Mutating a nanobody against a heme-binding protein

The target is a heme-binding protein from Alphaproteobacteria.

Target sequence: MSSLEEPHRSSPRPKSEHNTYCFSPFEHPEGNVTMNTKPILTGTELDAMLSAALMEAGRLGLAATIALVDDGGYALRLHRTDGAGPMTPTVALAKARTAALMRAPSGALTARLKDEPELLRLTEYLPMPGGQPIRHDGICMGGIGVSGGNPAQDEAIAQAGLDALKSV

Starting nanobody, numbered sequentially rather than by an antibody scheme: QVQLVESGGGMVQPGGSLRLSCAASGFTFSEYLMSWVRRAPGKGPEWVSTIFGFEDYINYADSVKGRFTISRDNAKNTLYLQMNSLKPEDTALYYCAAQSLALLEFHWGQGTQVTVSS

The two are predicted to dock like this:
Amino acid sequence: MSSLEEPHRSSPRPKSEHNTYCFSPFEHPEGNVTMNTKPILTGTELDAMLSAALMEAGRLGLAATIALVDDGGYALRLHRTDGAGPMTPTVALAKARTAALMRAPSGALTARLKDEPELLRLTEYLPMPGGQPIRHDGICMGGIGVSGGNPAQDEAIAQAGLDALKSV
Amino acid sequence: QVQLVESGGGMVQPGGSLRLSCAASGFTFSEYLMSWVRRAPGKGPEWVSTIFGFEDYINYADSVKGRFTISRDNAKNTLYLQMNSLKPEDTALYYCAAQSLALLEFHWGQGTQVTVSS
Repeated sequence: MSSLEEPHRSSPRPKSEHNTYCFSPFEHPEGNVTMNTKPILTGTELDAMLSAALMEAGRLGLAATIALVDDGGYALRLHRTDGAGPMTPTVALAKARTAALMRAPSGALTARLKDEPELLRLTEYLPMPGGQPIRHDGICMGGIGVSGGNPAQDEAIAQAGLDALKSV
Repeated sequence: QVQLVESGGGMVQPGGSLRLSCAASGFTFSEYLMSWVRRAPGKGPEWVSTIFGFEDYINYADSVKGRFTISRDNAKNTLYLQMNSLKPEDTALYYCAAQSLALLEFHWGQGTQVTVSS
């Protein structure tokens, strides 16, 4: 099998193979640098998640704020239902950001405080239930955060949002 | 000027009770996440308890659950820690801490000493 490169017998190169993120030694002058890709949340996924979380808040009879953030913790969606308290946007965003940046449920950080009380000094993190990482194939794409109910209700609303991503 | 002043520490025998207070000024108290952290002699800091301003979130370290109660009085700008069934291992300097998510601020008090011994 001496001739593995038969470029003229195959389909035209996909347009994505022209960018610097493709694996090909022939597309880079130095011949050895590769880059990974990652999935990102698009409006379709975000709208499905938000709709499902809002439905669960409605089922529970709750006024709540739901935040969706990217994997850097920056807001992609924020929805405050009528009647949700004035702190709920701030708290929901903080829970979502905490989960996205720590790649873990925001409530799980409480156990780390025993050995790492310095986490309280990281003012952008909120070690409380109601934030969950958003994952695709094990890769964290962002976070969902909920404020307005008790801790279990906030987690249920967040989980409903996560469950919607499985059907998209 | 943001200030947090702890009080109510002292010496107590094992099994006794103390109520710590943290008087807060210079910020909108009701919007802060409030915590108690303690430092025993020769040890690093240990988180004790946290209460958030809506009071529907309260959590405790396993070592104090069932014995300590955190509370806050927003009208008096005061955080409390009721400590019951005190043990020698509760001996520590107790600090209150305040964290604002909106302002990205973190503040400590100077601490109040609790000593539990026979």

All structures and outcomes here are computed predictions, and none has been measured in an experiment.

1. Y57R, in CDR2, ranks worse than the starting design, which serves as the parent until a variant outranks it. The tyrosine lies against target M128 and P129 and hydrogen-bonds to T110 and the backbone of P127. The arginine variant cannot be placed reliably, perhaps because a flexible, charged chain is a poor substitute for the ring.

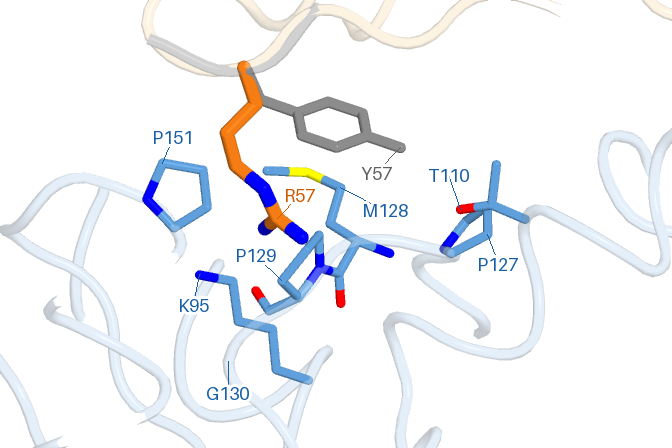
Y57R is overlaid on the parent's pose near target T110, P127, M128 and P129, with the old side chain gray, the new one orange and target residues blue. Each close-up shows one of several predicted models, with close polar atoms joined by dashes; the text counts only contacts that most of the models share.

2. F52N, also in CDR2, gives a poorer predicted binder. The phenylalanine rests on target V91 and M128, and with asparagine the binding geometry becomes uncertain. A small polar amide probably covers these nonpolar side chains badly.

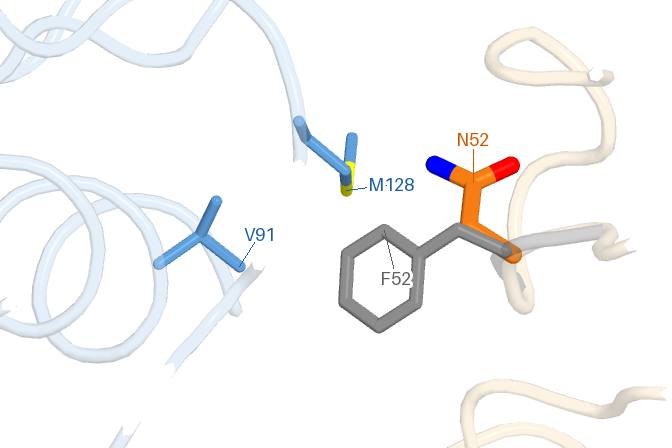
F52N is overlaid on the parent's pose beside target V91 and M128.

3. L104D, in CDR3, ranks worse. Leucine sits against target T123 and E124, whereas aspartate yields no dependable model of the complex. It offers less nonpolar surface and would bring a negative charge near that of E124.

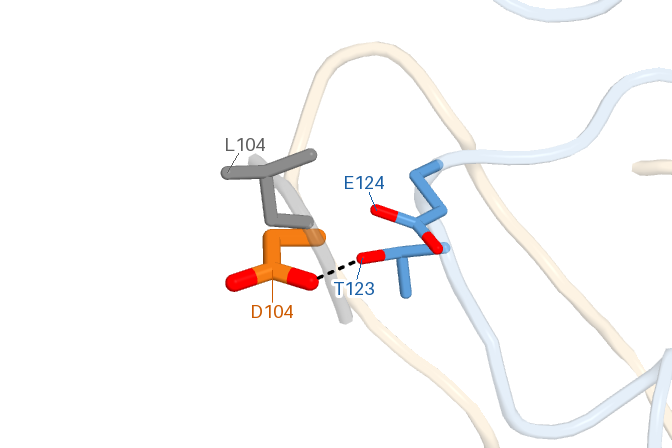
L104D is shown with target T123 and E124.

4. Together, the CDR3 mutations Q99S and F106Q lower the ranking. In the parent, Q99 touches target T123 and hydrogen-bonds to the Y125 backbone, while the binder's F106 covers target L120 and R121. The variant's placement is uncertain. Serine may be too short and glutamine too polar, but their effects cannot be separated.

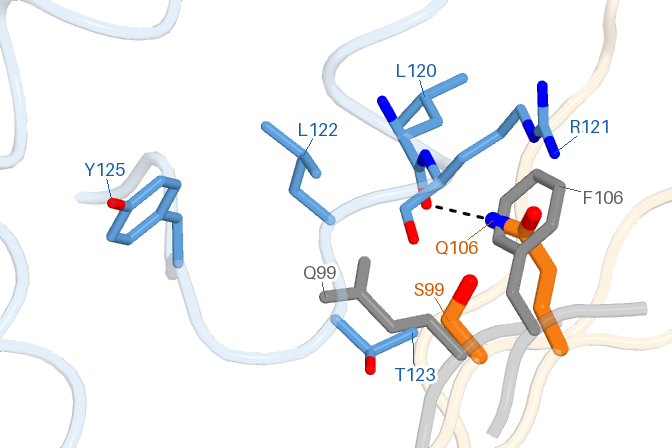
Q99S and F106Q are shown with target L120, R121, T123 and Y125.

5. F52L is a poorer predicted binder than the parent. Leucine keeps the position hydrophobic, yet no reliable arrangement replaces the ring's contacts with target V91 and M128. This suggests that size or flatness matters here as well as nonpolar character.

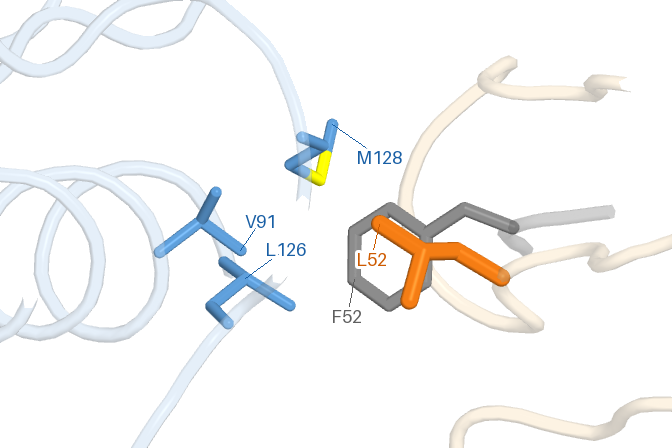
F52L appears beside target V91, L126 and M128.

6. Q99W ranks worse. Glutamine reaches past target T123 to the Y125 backbone, and the tryptophan variant has no well-defined fit. A bulky, rigid indole may be unable to approach this loop as a slender chain does.

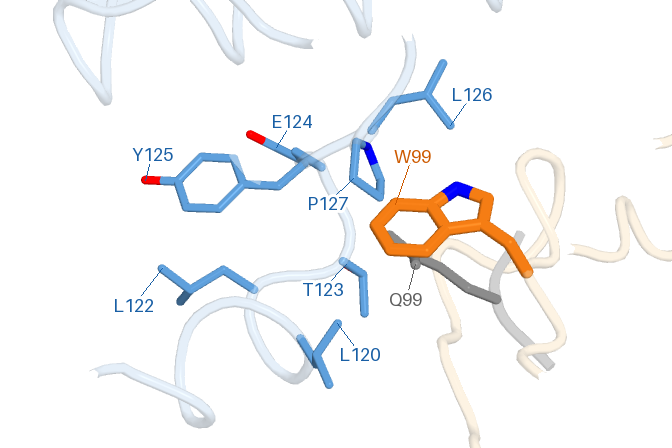
Q99W is shown among target residues including L120, T123 and Y125.

7. Pairing Y57R with N59Q in CDR2 also ranks worse. The pair replaces both the tyrosine on target M128 and P129 and the asparagine touching target T110, leaving the complex unresolved. Y57R is unfavorable alone, so this shows only that N59Q does not rescue it.

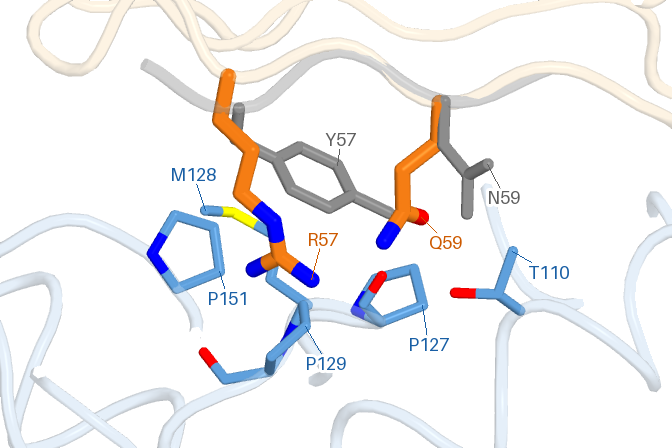
Y57R and N59Q are overlaid on the parent's pose near target T110, P127, M128 and P129.

8. F52Y ranks about level with the parent and is not kept. The ring still meets target M128 but trades V91 for L126, and the binder's Y57 loses its hydrogen bonds to target T110 and the P127 backbone. Compared with asparagine and leucine, a six-membered aromatic ring seems to preserve what this position needs.

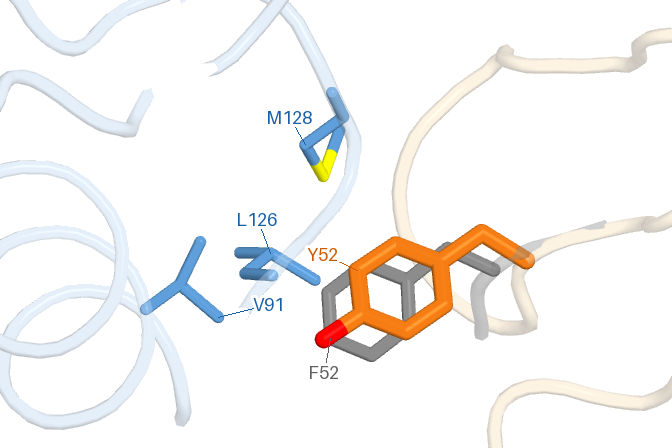
F52Y is shown with target V91, L126 and M128.

9. L104Q makes a poorer predicted binder. Where leucine leans on target T123 and E124, glutamine gives no trustworthy placement. Since a neutral replacement also does badly, charge repulsion is unlikely to be the whole explanation for L104D, and lost nonpolar packing fits both results.

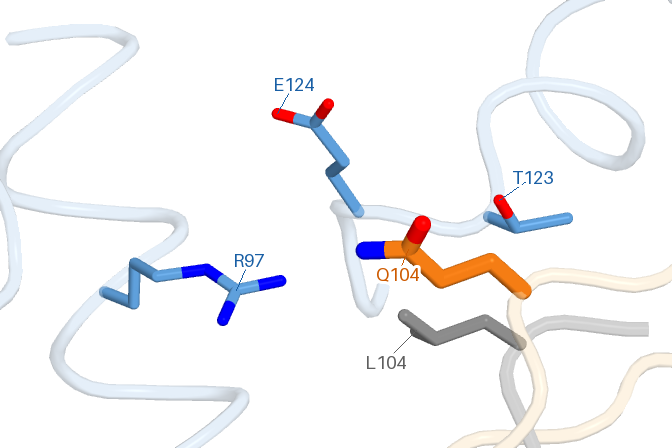
L104Q appears with target R97, T123 and E124.

10. F54L, in CDR2, ranks worse. The phenylalanine lies against target M87, and the leucine variant cannot be positioned with confidence. Both side chains are hydrophobic, so the difference may lie in how their shapes meet the methionine.

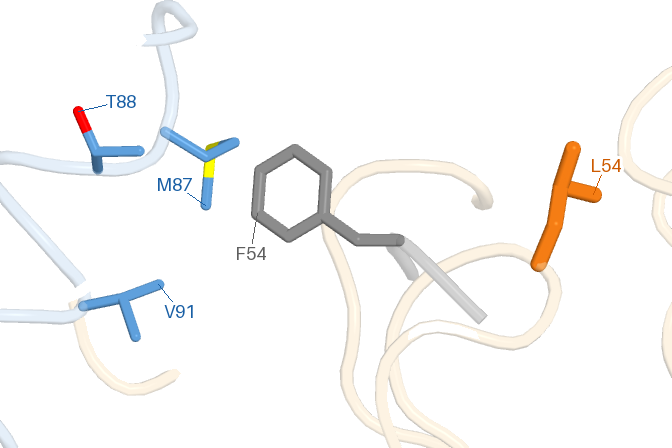
F54L is overlaid on the parent's pose near target M87, T88 and V91.

11. With F52H, the design ranks below the parent. The phenyl ring's packing against target V91 and M128 gives way to an uncertain binding mode. Histidine is aromatic but smaller and more polar, so aromaticity alone appears insufficient.

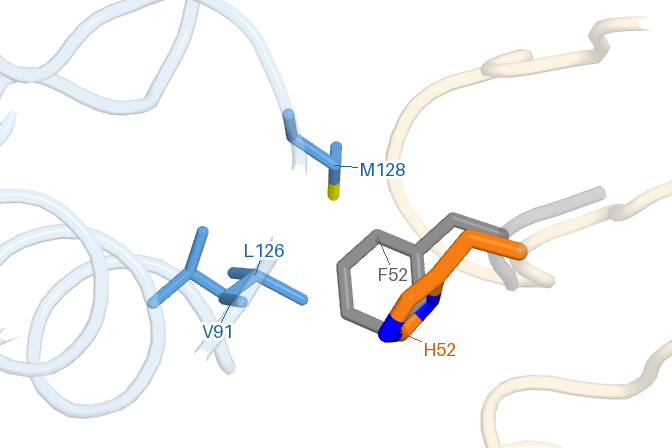
F52H is shown beside target V91, L126 and M128.

12. Q99K ranks better and becomes the parent. Lysine keeps glutamine's hydrogen bond to the target's Y125 backbone, adds bonds to the backbones of L120 and L122, and rests on L120 in place of T123. An ammonium group on a long, thin chain can donate to several carbonyl oxygens around a loop, which plausibly explains the gain. Elsewhere, binder L101 gains contact with target V91, and the backbone of binder L104 bonds to target T123. In exchange, the binder loses L104's contact with target E124, along with Y57's hydrogen bond and N59's contact to target T110.

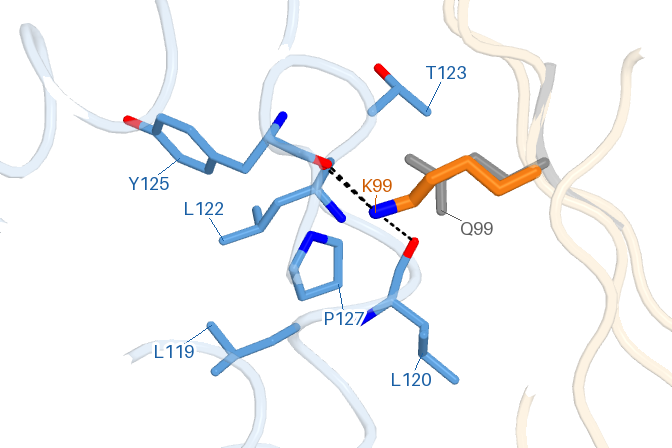
Q99K is shown with target L120, L122, T123 and Y125.

13. Y57S ranks far worse than the new parent. Even without its hydrogen bonds, the parent's tyrosine covers target M128 and P129, and with serine no convincing complex emerges. Serine retains a hydroxyl but lacks the ring and its reach, which points to ring packing as the likely contribution.

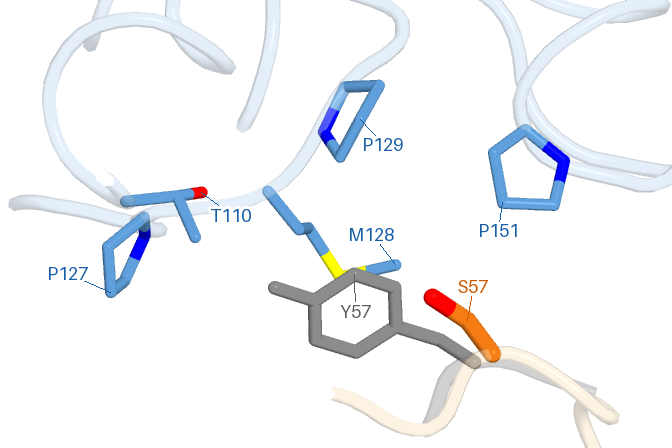
Y57S is overlaid on the parent's pose near target T110, M128, P129 and P151.

14. A102T, in CDR3, leaves the ranking essentially unchanged, so alanine stays. Alanine only grazes target T90, while threonine makes fuller contact with T90 and M87. However, binder E55 loses contact with target S147, and binder L104 loses its backbone hydrogen bond to target T123. The gains and losses may cancel.

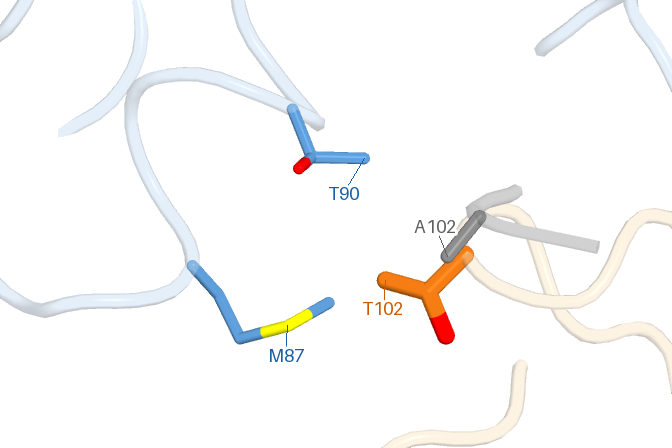
A102T appears beside target M87 and T90.

15. S35Y in CDR1, combined with F54I in CDR2, gives a better predicted binder, and both mutations are carried forward. Serine scarcely reaches target L120, whereas tyrosine settles against it. Isoleucine keeps the contact with target M87 but gives up those that the parent's phenylalanine makes with G85 and T88. Binder L33 also gains contact with target L126, and binder W47 with target T110 and L120. Filling the space beside L120 is a plausible benefit, but neither mutation is tried alone, so the credit belongs to the pair.

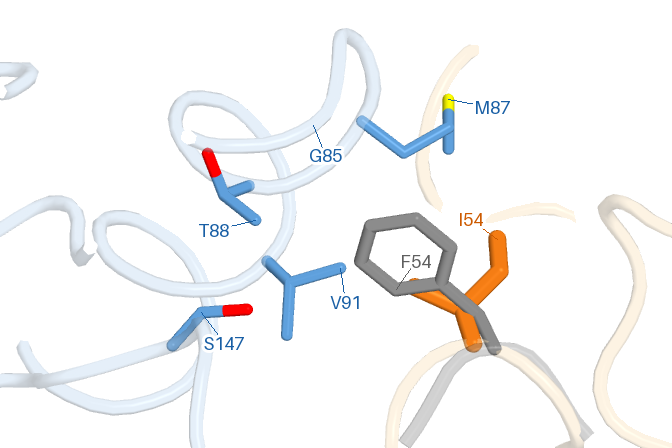
F54I is shown with target G85, M87 and T88.

16. L101V, in CDR3, ranks better and joins the parent. Valine touches the same target residues as leucine, A94 in a helix and L126 in a loop, so the contacts do not explain the improvement. A shorter, less flexible side chain may simply fit this hydrophobic spot more easily.

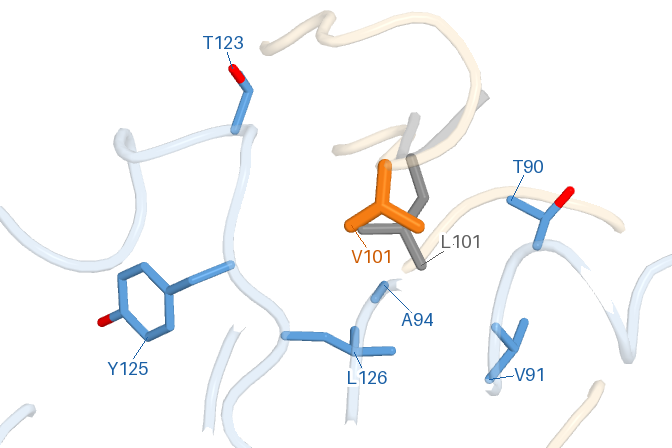
L101V is shown among target V91, A94, Y125 and L126.

17. L33Y, in CDR1, is a far poorer predicted binder and is not kept. Leucine touches target M128, and tyrosine extends this to L126 and P127, with a hydrogen bond to the P127 backbone. Meanwhile, binder E55 loses its contacts with target V91 and K95. The larger ring may shift the binder away from that helix, so added local contacts need not mean a better interface.

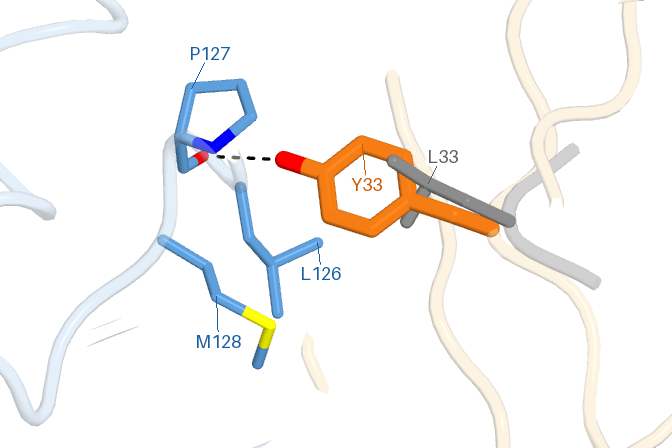
L33Y appears with target L126, P127 and M128.

The best design carries S35Y, F54I, Q99K and L101V. It ranks far better than the start, and its interface is predicted with confidence.

Final sequence: QVQLVESGGGMVQPGGSLRLSCAASGFTFSEYLMYWVRRAPGKGPEWVSTIFGIEDYINYADSVKGRFTISRDNAKNTLYLQMNSLKPEDTALYYCAAKSVALLEFHWGQGTQVTVSS

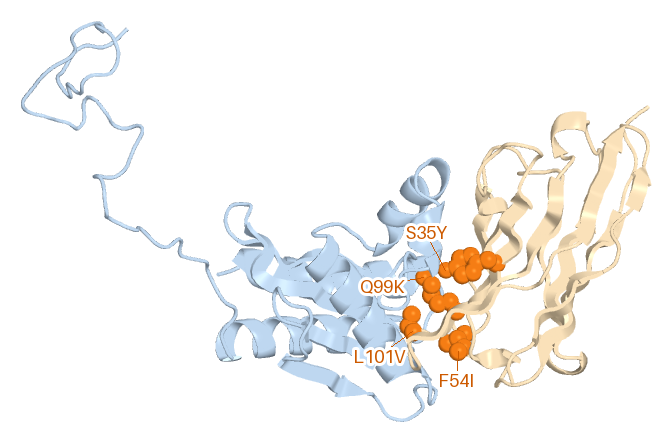
The final complex is shown with the target pale blue, the binder pale orange and the side chains that differ from the start as orange spheres.

Against this target, the predictions favor a largely nonpolar binding surface with a few well-placed polar groups. Along the target's L120 to Y125 stretch, they prefer lysine at binder position 99 to bond with the backbone, and leucine at 104 against T123 and E124. The binder's Y35, W47 and F106 gather around target L120, although their individual contributions are not isolated. Around target V91, M128 and P129, the preference is for aromatic rings: phenylalanine or tyrosine at binder position 52, and tyrosine at 57.

Smaller hydrophobic residues suit other binder positions, with valine at 101 against target A94 and L126, and leucine at 33 against target M128. Isoleucine at 54 covers target M87 but is supported only alongside Y35. The binder's E55, never mutated, is modelled forming a salt bridge with target K95 and a hydrogen bond to S147, though it also lies near the like charge of target D154.

The predictions argue against asparagine, leucine or histidine at binder position 52, arginine or serine at 57, aspartate or glutamine at 104, and leucine at 54. They also disfavor tryptophan at 99 and tyrosine at 33, so extra bulk should be judged by its effect on the whole interface.